# Designing an antibody Fv against a Burkholderiales DUF4224 protein

The target, a DUF4224 domain-containing protein from Burkholderiales: MADLILSSLEIEALTGYKQPAMQLTALKAQGFHRARRNAAGQVVLERAHYDAVCTGREQTAPPPALRPVKPPRLRTVT

The starting Fv: VH: QVQLQQSDAELVKPGASVKISCKASGYTFRGSSMHWAKQKPEQGLEWIGYIWAGIGVIKYNEKFKGKATLTADKSSSTAYMQLNSLTSEDSAVYFCKRGPTGHWGQGTTLTVSS VL: DIQMTQSPASLSVSVGETVTITCRASENINNELAWYQQKQGKSPQLLVYAASKLADGVPSRFSGSGSGTQYSLKINSLQSEDFGSYYCQHSSSLPITFGGGTRLEIK

Predicted starting complex, target first:
Amino acid sequence: MADLILSSLEIEALTGYKQPAMQLTALKAQGFHRARRNAAGQVVLERAHYDAVCTGREQTAPPPALRPVKPPRLRTVT
Amino acid sequence: QVQLQQSDAELVKPGASVKISCKASGYTFRGSSMHWAKQKPEQGLEWIGYIWAGIGVIKYNEKFKGKATLTADKSSSTAYMQLNSLTSEDSAVYFCKRGPTGHWGQGTTLTVSS
Amino acid sequence: DIQMTQSPASLSVSVGETVTITCRASENINNELAWYQQKQGKSPQLLVYAASKLADGVPSRFSGSGSGTQYSLKINSLQSEDFGSYYCQHSSSLPITFGGGTRLEIK
Repeated sequence: MADLILSSLEIEALTGYKQPAMQLTALKAQGFHRARRNAAGQVVLERAHYDAVCTGREQTAPPPALRPVKPPRLRTVT
Repeated sequence: QVQLQQSDAELVKPGASVKISCKASGYTFRGSSMHWAKQKPEQGLEWIGYIWAGIGVIKYNEKFKGKATLTADKSSSTAYMQLNSLTSEDSAVYFCKRGPTGHWGQGTTLTVSS
Repeated sequence: DIQMTQSPASLSVSVGETVTITCRASENINNELAWYQQKQGKSPQLLVYAASKLADGVPSRFSGSGSGTQYSLKINSLQSEDFGSYYCQHSSSLPITFGGGTRLEIK
């Protein structure tokens, strides 16, 4: 589907940059480790990866008061 | 399946305001931008703007600044477009759509008549 | 703003023929070009994205091509369900703009 990859407009909105090298650096700094440049030099970010990273941030955003050993399945509100 | 369900057709008088809704399902609402477009038979398709609720970005086509206001409710996965100070020139079909290229809602017909 | 010039404005053709619709951008849009089909009274439906990639469920008789400022949609072996209007759209920059449309009528 057309929406499997974030568009160039979406990458610009997400990173604040037009330059692919700066876009990639910003995406990796935000935890989008699968972000890459294709052979044409364009930044590629899969929407499934974007969704998974954003969902993971929500689940881990509050540092729990905290169980040091067991990795709990946490849900963040808002 | 991605679905974008828009609110019903509206018949309104000049000078009024209207708020068109677009309820999204089948994808993560905050993970994509929601775009709006206007279609008149003689003028074709015009892009109005987008709202990306997940990152708090709103962008407008300059032609529609002051005419259209885009909002979203993440809890109901619903985007809204309010059109103000309506004239007969605002009579058209309005569409929401997921992302810059993607699925379109069914359209909402707006008729502004005296 | 990037202007999208679409031609022809209308065509009248028979089932089984091959048609080509063109779209010219006023500046390079780097293959960020989509084609939509719109049947009377319905919403636009995506046919092609990224200039040449076919959307899911779209018959292989549709194809997109082009680069830079010039793009084409080709429909091979036209079927009766293919009549309607066709639009190109760029998404290279804001504002997003559309071609003026092509009305495809079946003889």

Numbering is sequential along each chain, and binder residues are marked VH or VL.

The site was largely helical. VH W52 and I55 covered a hydrophobic patch around target A13 and L14, with VH W52 also reaching target E10 and Y50. VH P100 and VL L94 and I96 gathered around target L9, while VL Y49 and D56 met the target's N-terminus. Target D3, R47 and E58 offered charged partners.

All structures and effects on binding here are computational predictions, and none was measured. Each design was built on the baseline, the best design up to that point, and only improvements were carried forward.

## VH R98G

For VH R98G, the prediction was that binding worsened sharply. In CDR-H3, the arginine had formed a salt bridge with target D3. Without it, the Fv could not be placed reliably, suggesting that this side chain was worth more than any repulsion from nearby target R47.

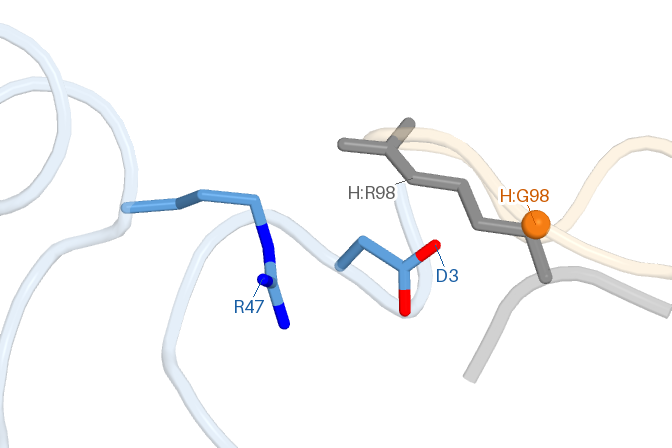
VH R98G is shown with the old side chain in gray, the new residue in orange, and target D3 and R47 in blue. The close-ups each come from a single predicted structure, whose polar contacts are dashed; some don't hold up in repeat predictions, and the text doesn't count them.

## VH W52M/P100F and VL D56Y/S93L

This variant was expected to bind less tightly than the baseline. The substitutions removed the tryptophan from the hydrophobic patch and altered side chains beside target L9 and M1. No dependable complex emerged, and the loss could not be assigned to any one change.

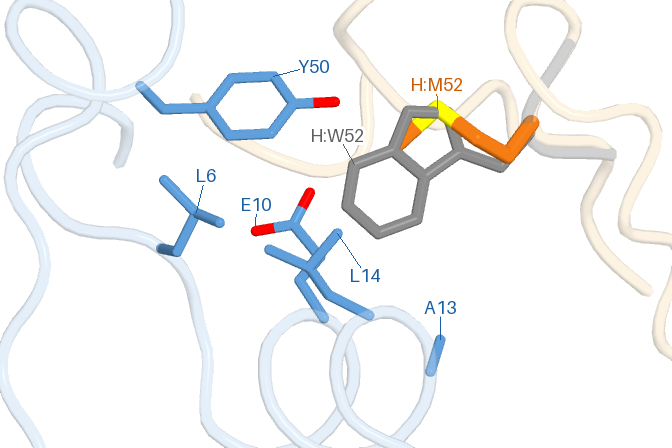
VH W52M is overlaid on the earlier pose, near target E10, A13, L14 and Y50.

## VH I55Y

VH I55Y registered as a large computed regression. The CDR-H2 isoleucine had rested against target A13 and L14. Tyrosine may have been too bulky or polar there, although its placement was uncertain.

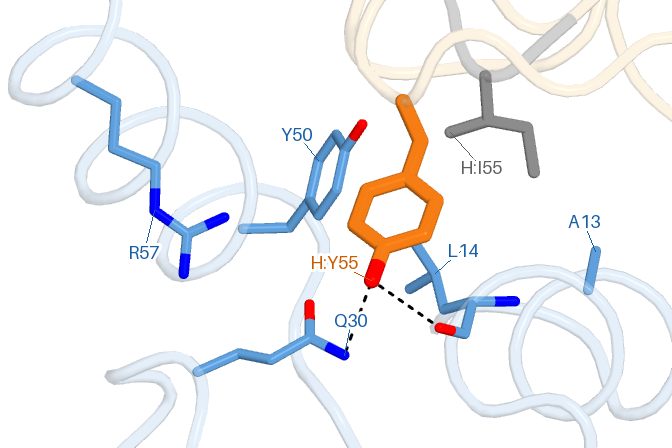
VH I55Y is shown with target A13, L14 and Y50.

## VH W52F/P100S

With VH W52F/P100S in place, the modelled Fv engaged the target better, and this became the baseline. Phenylalanine retained target E10 and Y50 but gave up A13 and L14, and the serine only grazed target S7 and L9. Elsewhere, VH T28 gained packing against target D51, and VH S33 against target E10. Both substituted positions lost contact, so the benefit may have come from resettling of the loops.

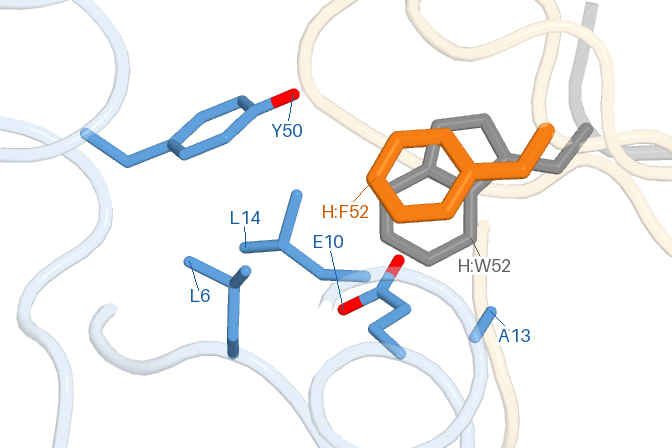
VH W52F is shown among target E10, A13, L14 and Y50.

## VH I55Y and VL Y49W/S91R

In the prediction, this combination appeared highly detrimental to binding. VL Y49 had lain against target M1 and A2, and VL S91 near target S8 and L9. The new arrangement was unresolved. VH I55Y had already done harm alone and might have sufficed again.

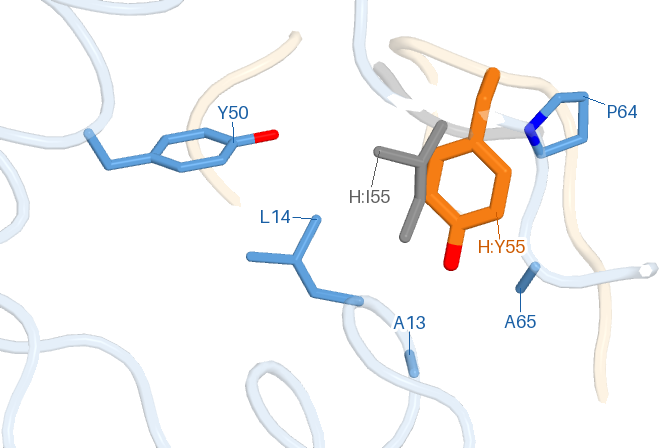
VH I55Y is superimposed on the earlier pose, beside target A13, L14 and Y50.

## VH T28Y/R98M/G99R and VL N30G

The computed consequence of these substitutions was much weaker binding. They removed the charge paired with target D3, enlarged a residue resting on target D51, added arginine near target E10 and changed a marginal neighbor of target Q42. With no trustworthy structure, the lost salt bridge was only one plausible cause.

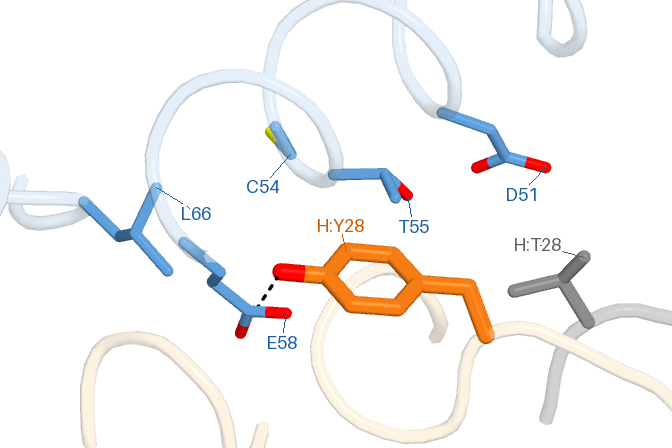
VH T28Y is shown with target D51, C54, T55 and E58.

## VH S100A and VL Y49R/S92T/I96T

This design was predicted to bind far less tightly than the baseline. VL Y49 had covered target M1 and A2, VL I96 had contacted target L9, and VL S92 had made a backbone hydrogen bond with target K18. More polar side chains may have weakened the packing, but no clear binding mode was found.

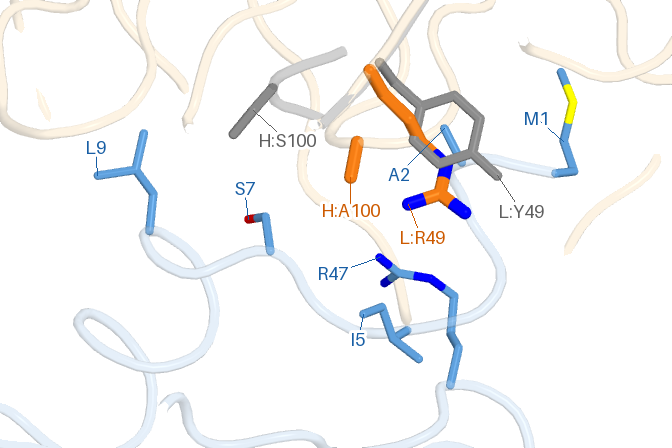
VL Y49R and VH S100A are laid onto the earlier pose, with target M1, A2, S7 and L9.

## VH G99K

VH G99K marked a steep predicted decline from the baseline. The glycine had sat just within reach of target E10. Lysine might seem a natural partner for that acid, yet the complex became uncertain. Crowding or repulsion from target R47 could explain this.

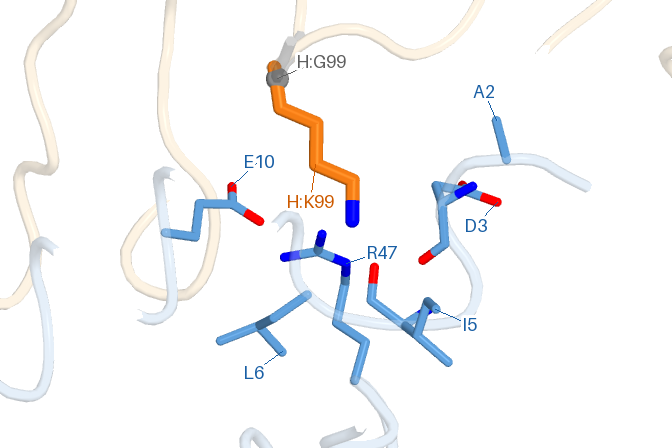
VH G99K is overlaid on the earlier pose, near target D3, E10 and R47.

## VH G31R/F52W/G99D and VL L94I

With these substitutions, predicted engagement improved, and all were kept. VH R31 preserved the backbone hydrogen bond to target R47 and extended across target Y50, D51 and C54, hydrogen-bonding to T55 and pairing with E58. The restored VH W52 recovered target A13 and L14, while VL I94 stayed against target L9.

VH D99 formed a salt bridge with target R47 and a hydrogen bond to target S7, despite lying near the acidic target E10. VH S32 switched from target R47 to E10, and VH T28 and R30 lost contacts with target D51 and T55, respectively. Better charge pairing probably helped, though no substitution was isolated.

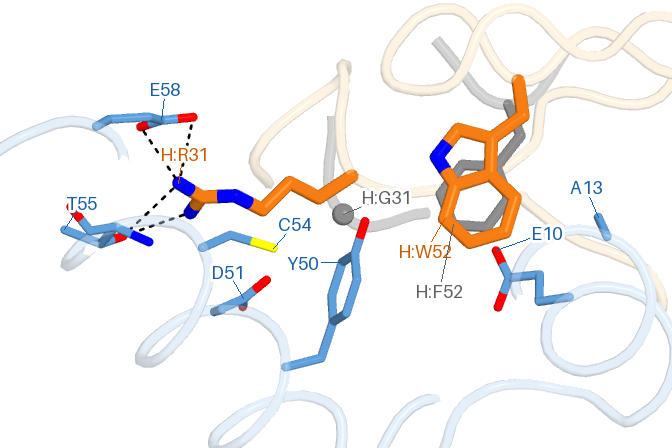
VH G31R/F52W is shown with target E10, A13, Y50, D51, T55 and E58.

## VH S32G

VH S32G appeared severely damaging to modelled binding. The serine's hydrogen bond to target E10 vanished, as did backbone hydrogen bonds from VH R31 and S33 and the salt bridge between VH R98 and target D3. Such widespread losses suggested that the serine helped organize CDR-H1 and its surroundings.

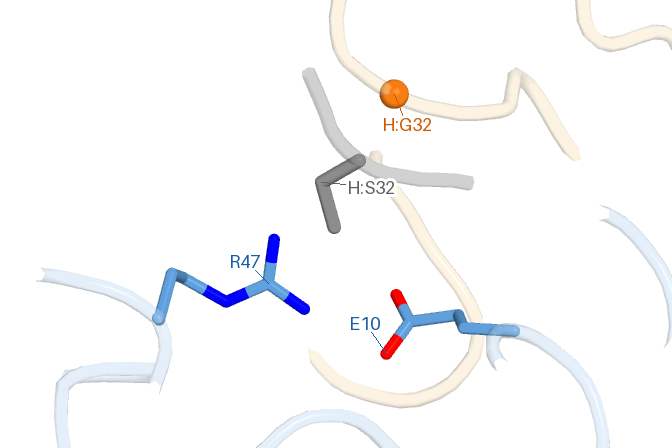
VH S32G is shown with target E10 and R47.

## VH S100V and VL Y49A/S92W

For this combination, computed binding worsened. VL W92 gained packing and a backbone hydrogen bond at target K18, and VH V100 remained peripheral. However, VL A49 no longer reached target M1 and A2, and VL S91 lost its backbone hydrogen bond to target S8. These losses apparently outweighed the gain.

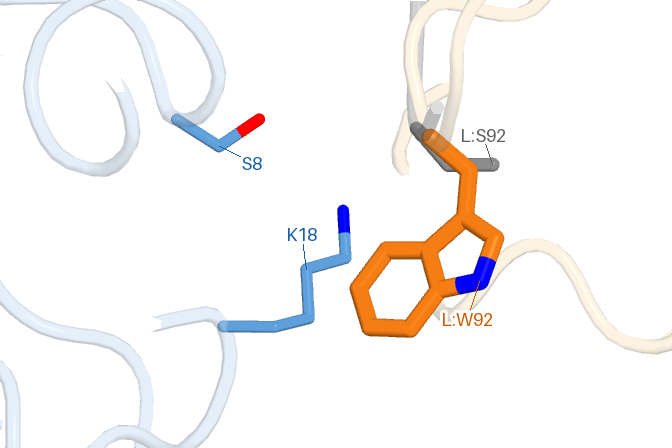
VL S92W is shown beside target S8 and K18.

## VH R30N/R31Y/D99H/T101I

This variant was expected to hold the target far more weakly than the baseline. It removed the arginines paired with target E58 and the aspartate paired with target R47, and changed a residue skimming target A2. Lost charge complementarity was a likely cause, although the new contacts could not be established.

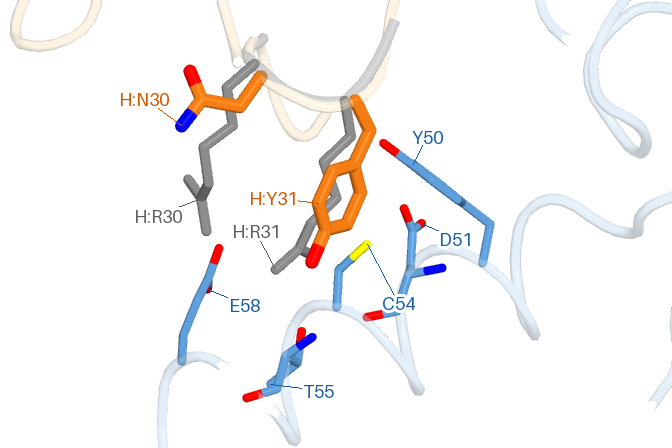
VH R30N/R31Y is superimposed on the earlier pose, with target Y50, D51, T55 and E58.

## VH V57T

VH V57T came out as a major predicted setback. The valine had only brushed target A13, and threonine made no stable contact. The Fv shifted, and VL D56 lost its packing against target M1. The local contacts did not explain so large an effect.

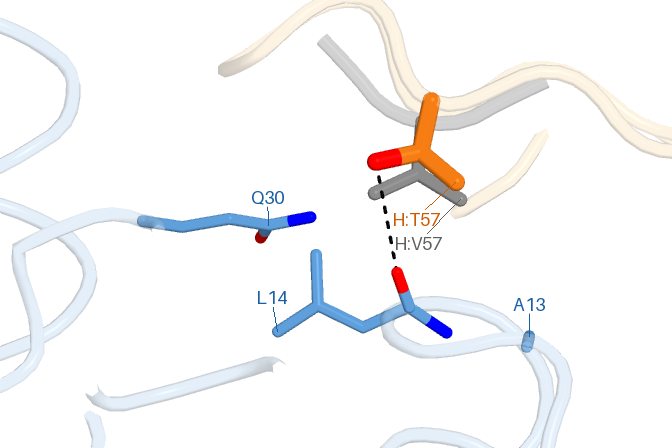
VH V57T is shown near target A13, L14 and Q30, with the old binder laid onto the new pose.

## VH F29I/T101A and VL S92D

With this set in place, the target was better engaged in the model, and the design became the baseline. VL D92 formed a salt bridge and a backbone hydrogen bond with target K18, where serine had only skimmed target S8 and L9. Neither new VH residue held a steady contact, but CDR-H1 contacts changed. VH R30, S32 and S33 gained interactions with target Y50, R47 and E10, respectively, while VH R31 released target Y50, C54 and T55. Either the charge pair or this rearrangement could have contributed.

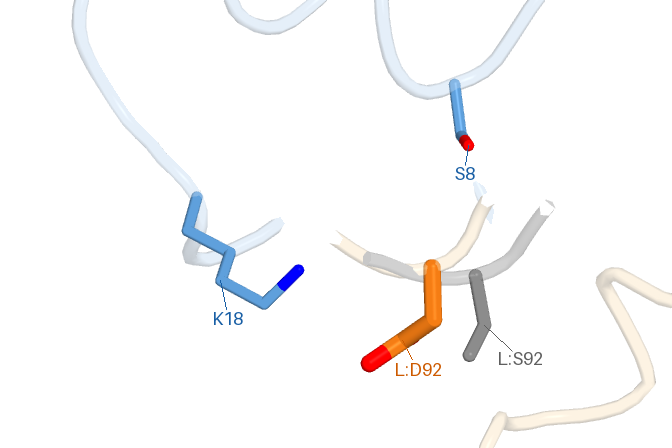
VL S92D is shown with target S8 and K18.

## VH G54R

VH G54R appeared beneficial to predicted binding and was kept. Glycine had scarcely reached target Y50. Arginine formed salt bridges with target D51 and E58, lay against C54 and hydrogen-bonded to T55, so its length and charge seemed well suited to this acidic helix face. VH W52 also gained a hydrogen bond to target Y50 and VH V57 settled against target A13, while VH I55 lost contact with target Y50.

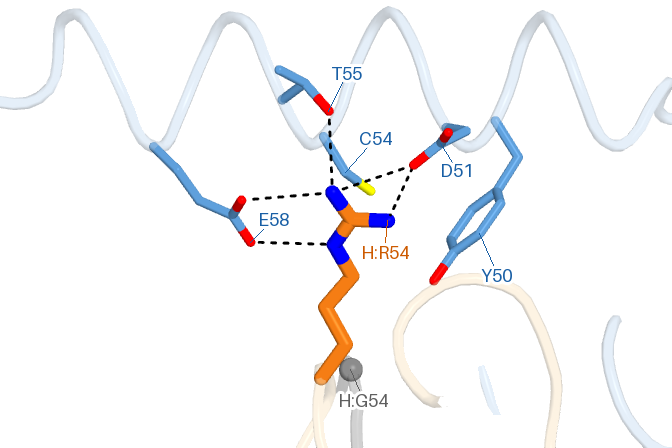
VH G54R is shown with target Y50, D51, C54, T55 and E58.

## What this target wants from a binder

The best design carried VH F29I/G31R/G54R/G99D/P100S/T101A and VL S92D/L94I. It was predicted to bind far better than the starting Fv, with a confidently modelled interface.

Its sequence: VH: QVQLQQSDAELVKPGASVKISCKASGYTIRRSSMHWAKQKPEQGLEWIGYIWARIGVIKYNEKFKGKATLTADKSSSTAYMQLNSLTSEDSAVYFCKRDSAGHWGQGTTLTVSS VL: DIQMTQSPASLSVSVGETVTITCRASENINNELAWYQQKQGKSPQLLVYAASKLADGVPSRFSGSGSGTQYSLKINSLQSEDFGSYYCQHSDSIPITFGGGTRLEIK

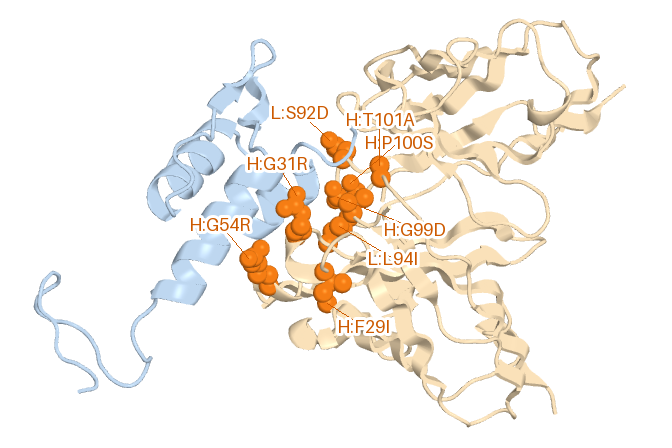
The final complex is shown with the target in pale blue, the binder in pale orange and the changed side chains as orange spheres.

The predictions favored matched charges: arginines at VH 31 and 54 facing the helix bearing target D51 and E58, VH R98 against target D3, and VH D99 against target R47. Of the added charges, only VH R54 was tested alone. VL D92 also belonged to an improved design, though only its backbone hydrogen bond to target K18 persisted.

They also favored hydrophobic cover: an aromatic residue at VH 52, aliphatic VH I55 and V57 beside target A13, VL I94 and I96 around target L9, and VL Y49 on the target's N-terminus. A small hydrogen-bonding serine was preferred over glycine at VH 32.

The clearest changes to avoid were glycine at VH 32 or 98, lysine at VH 99, tyrosine at VH 55 and threonine at VH 57, each predicted to be very costly alone. Every design that replaced VL Y49 also fared worse, though always alongside other substitutions.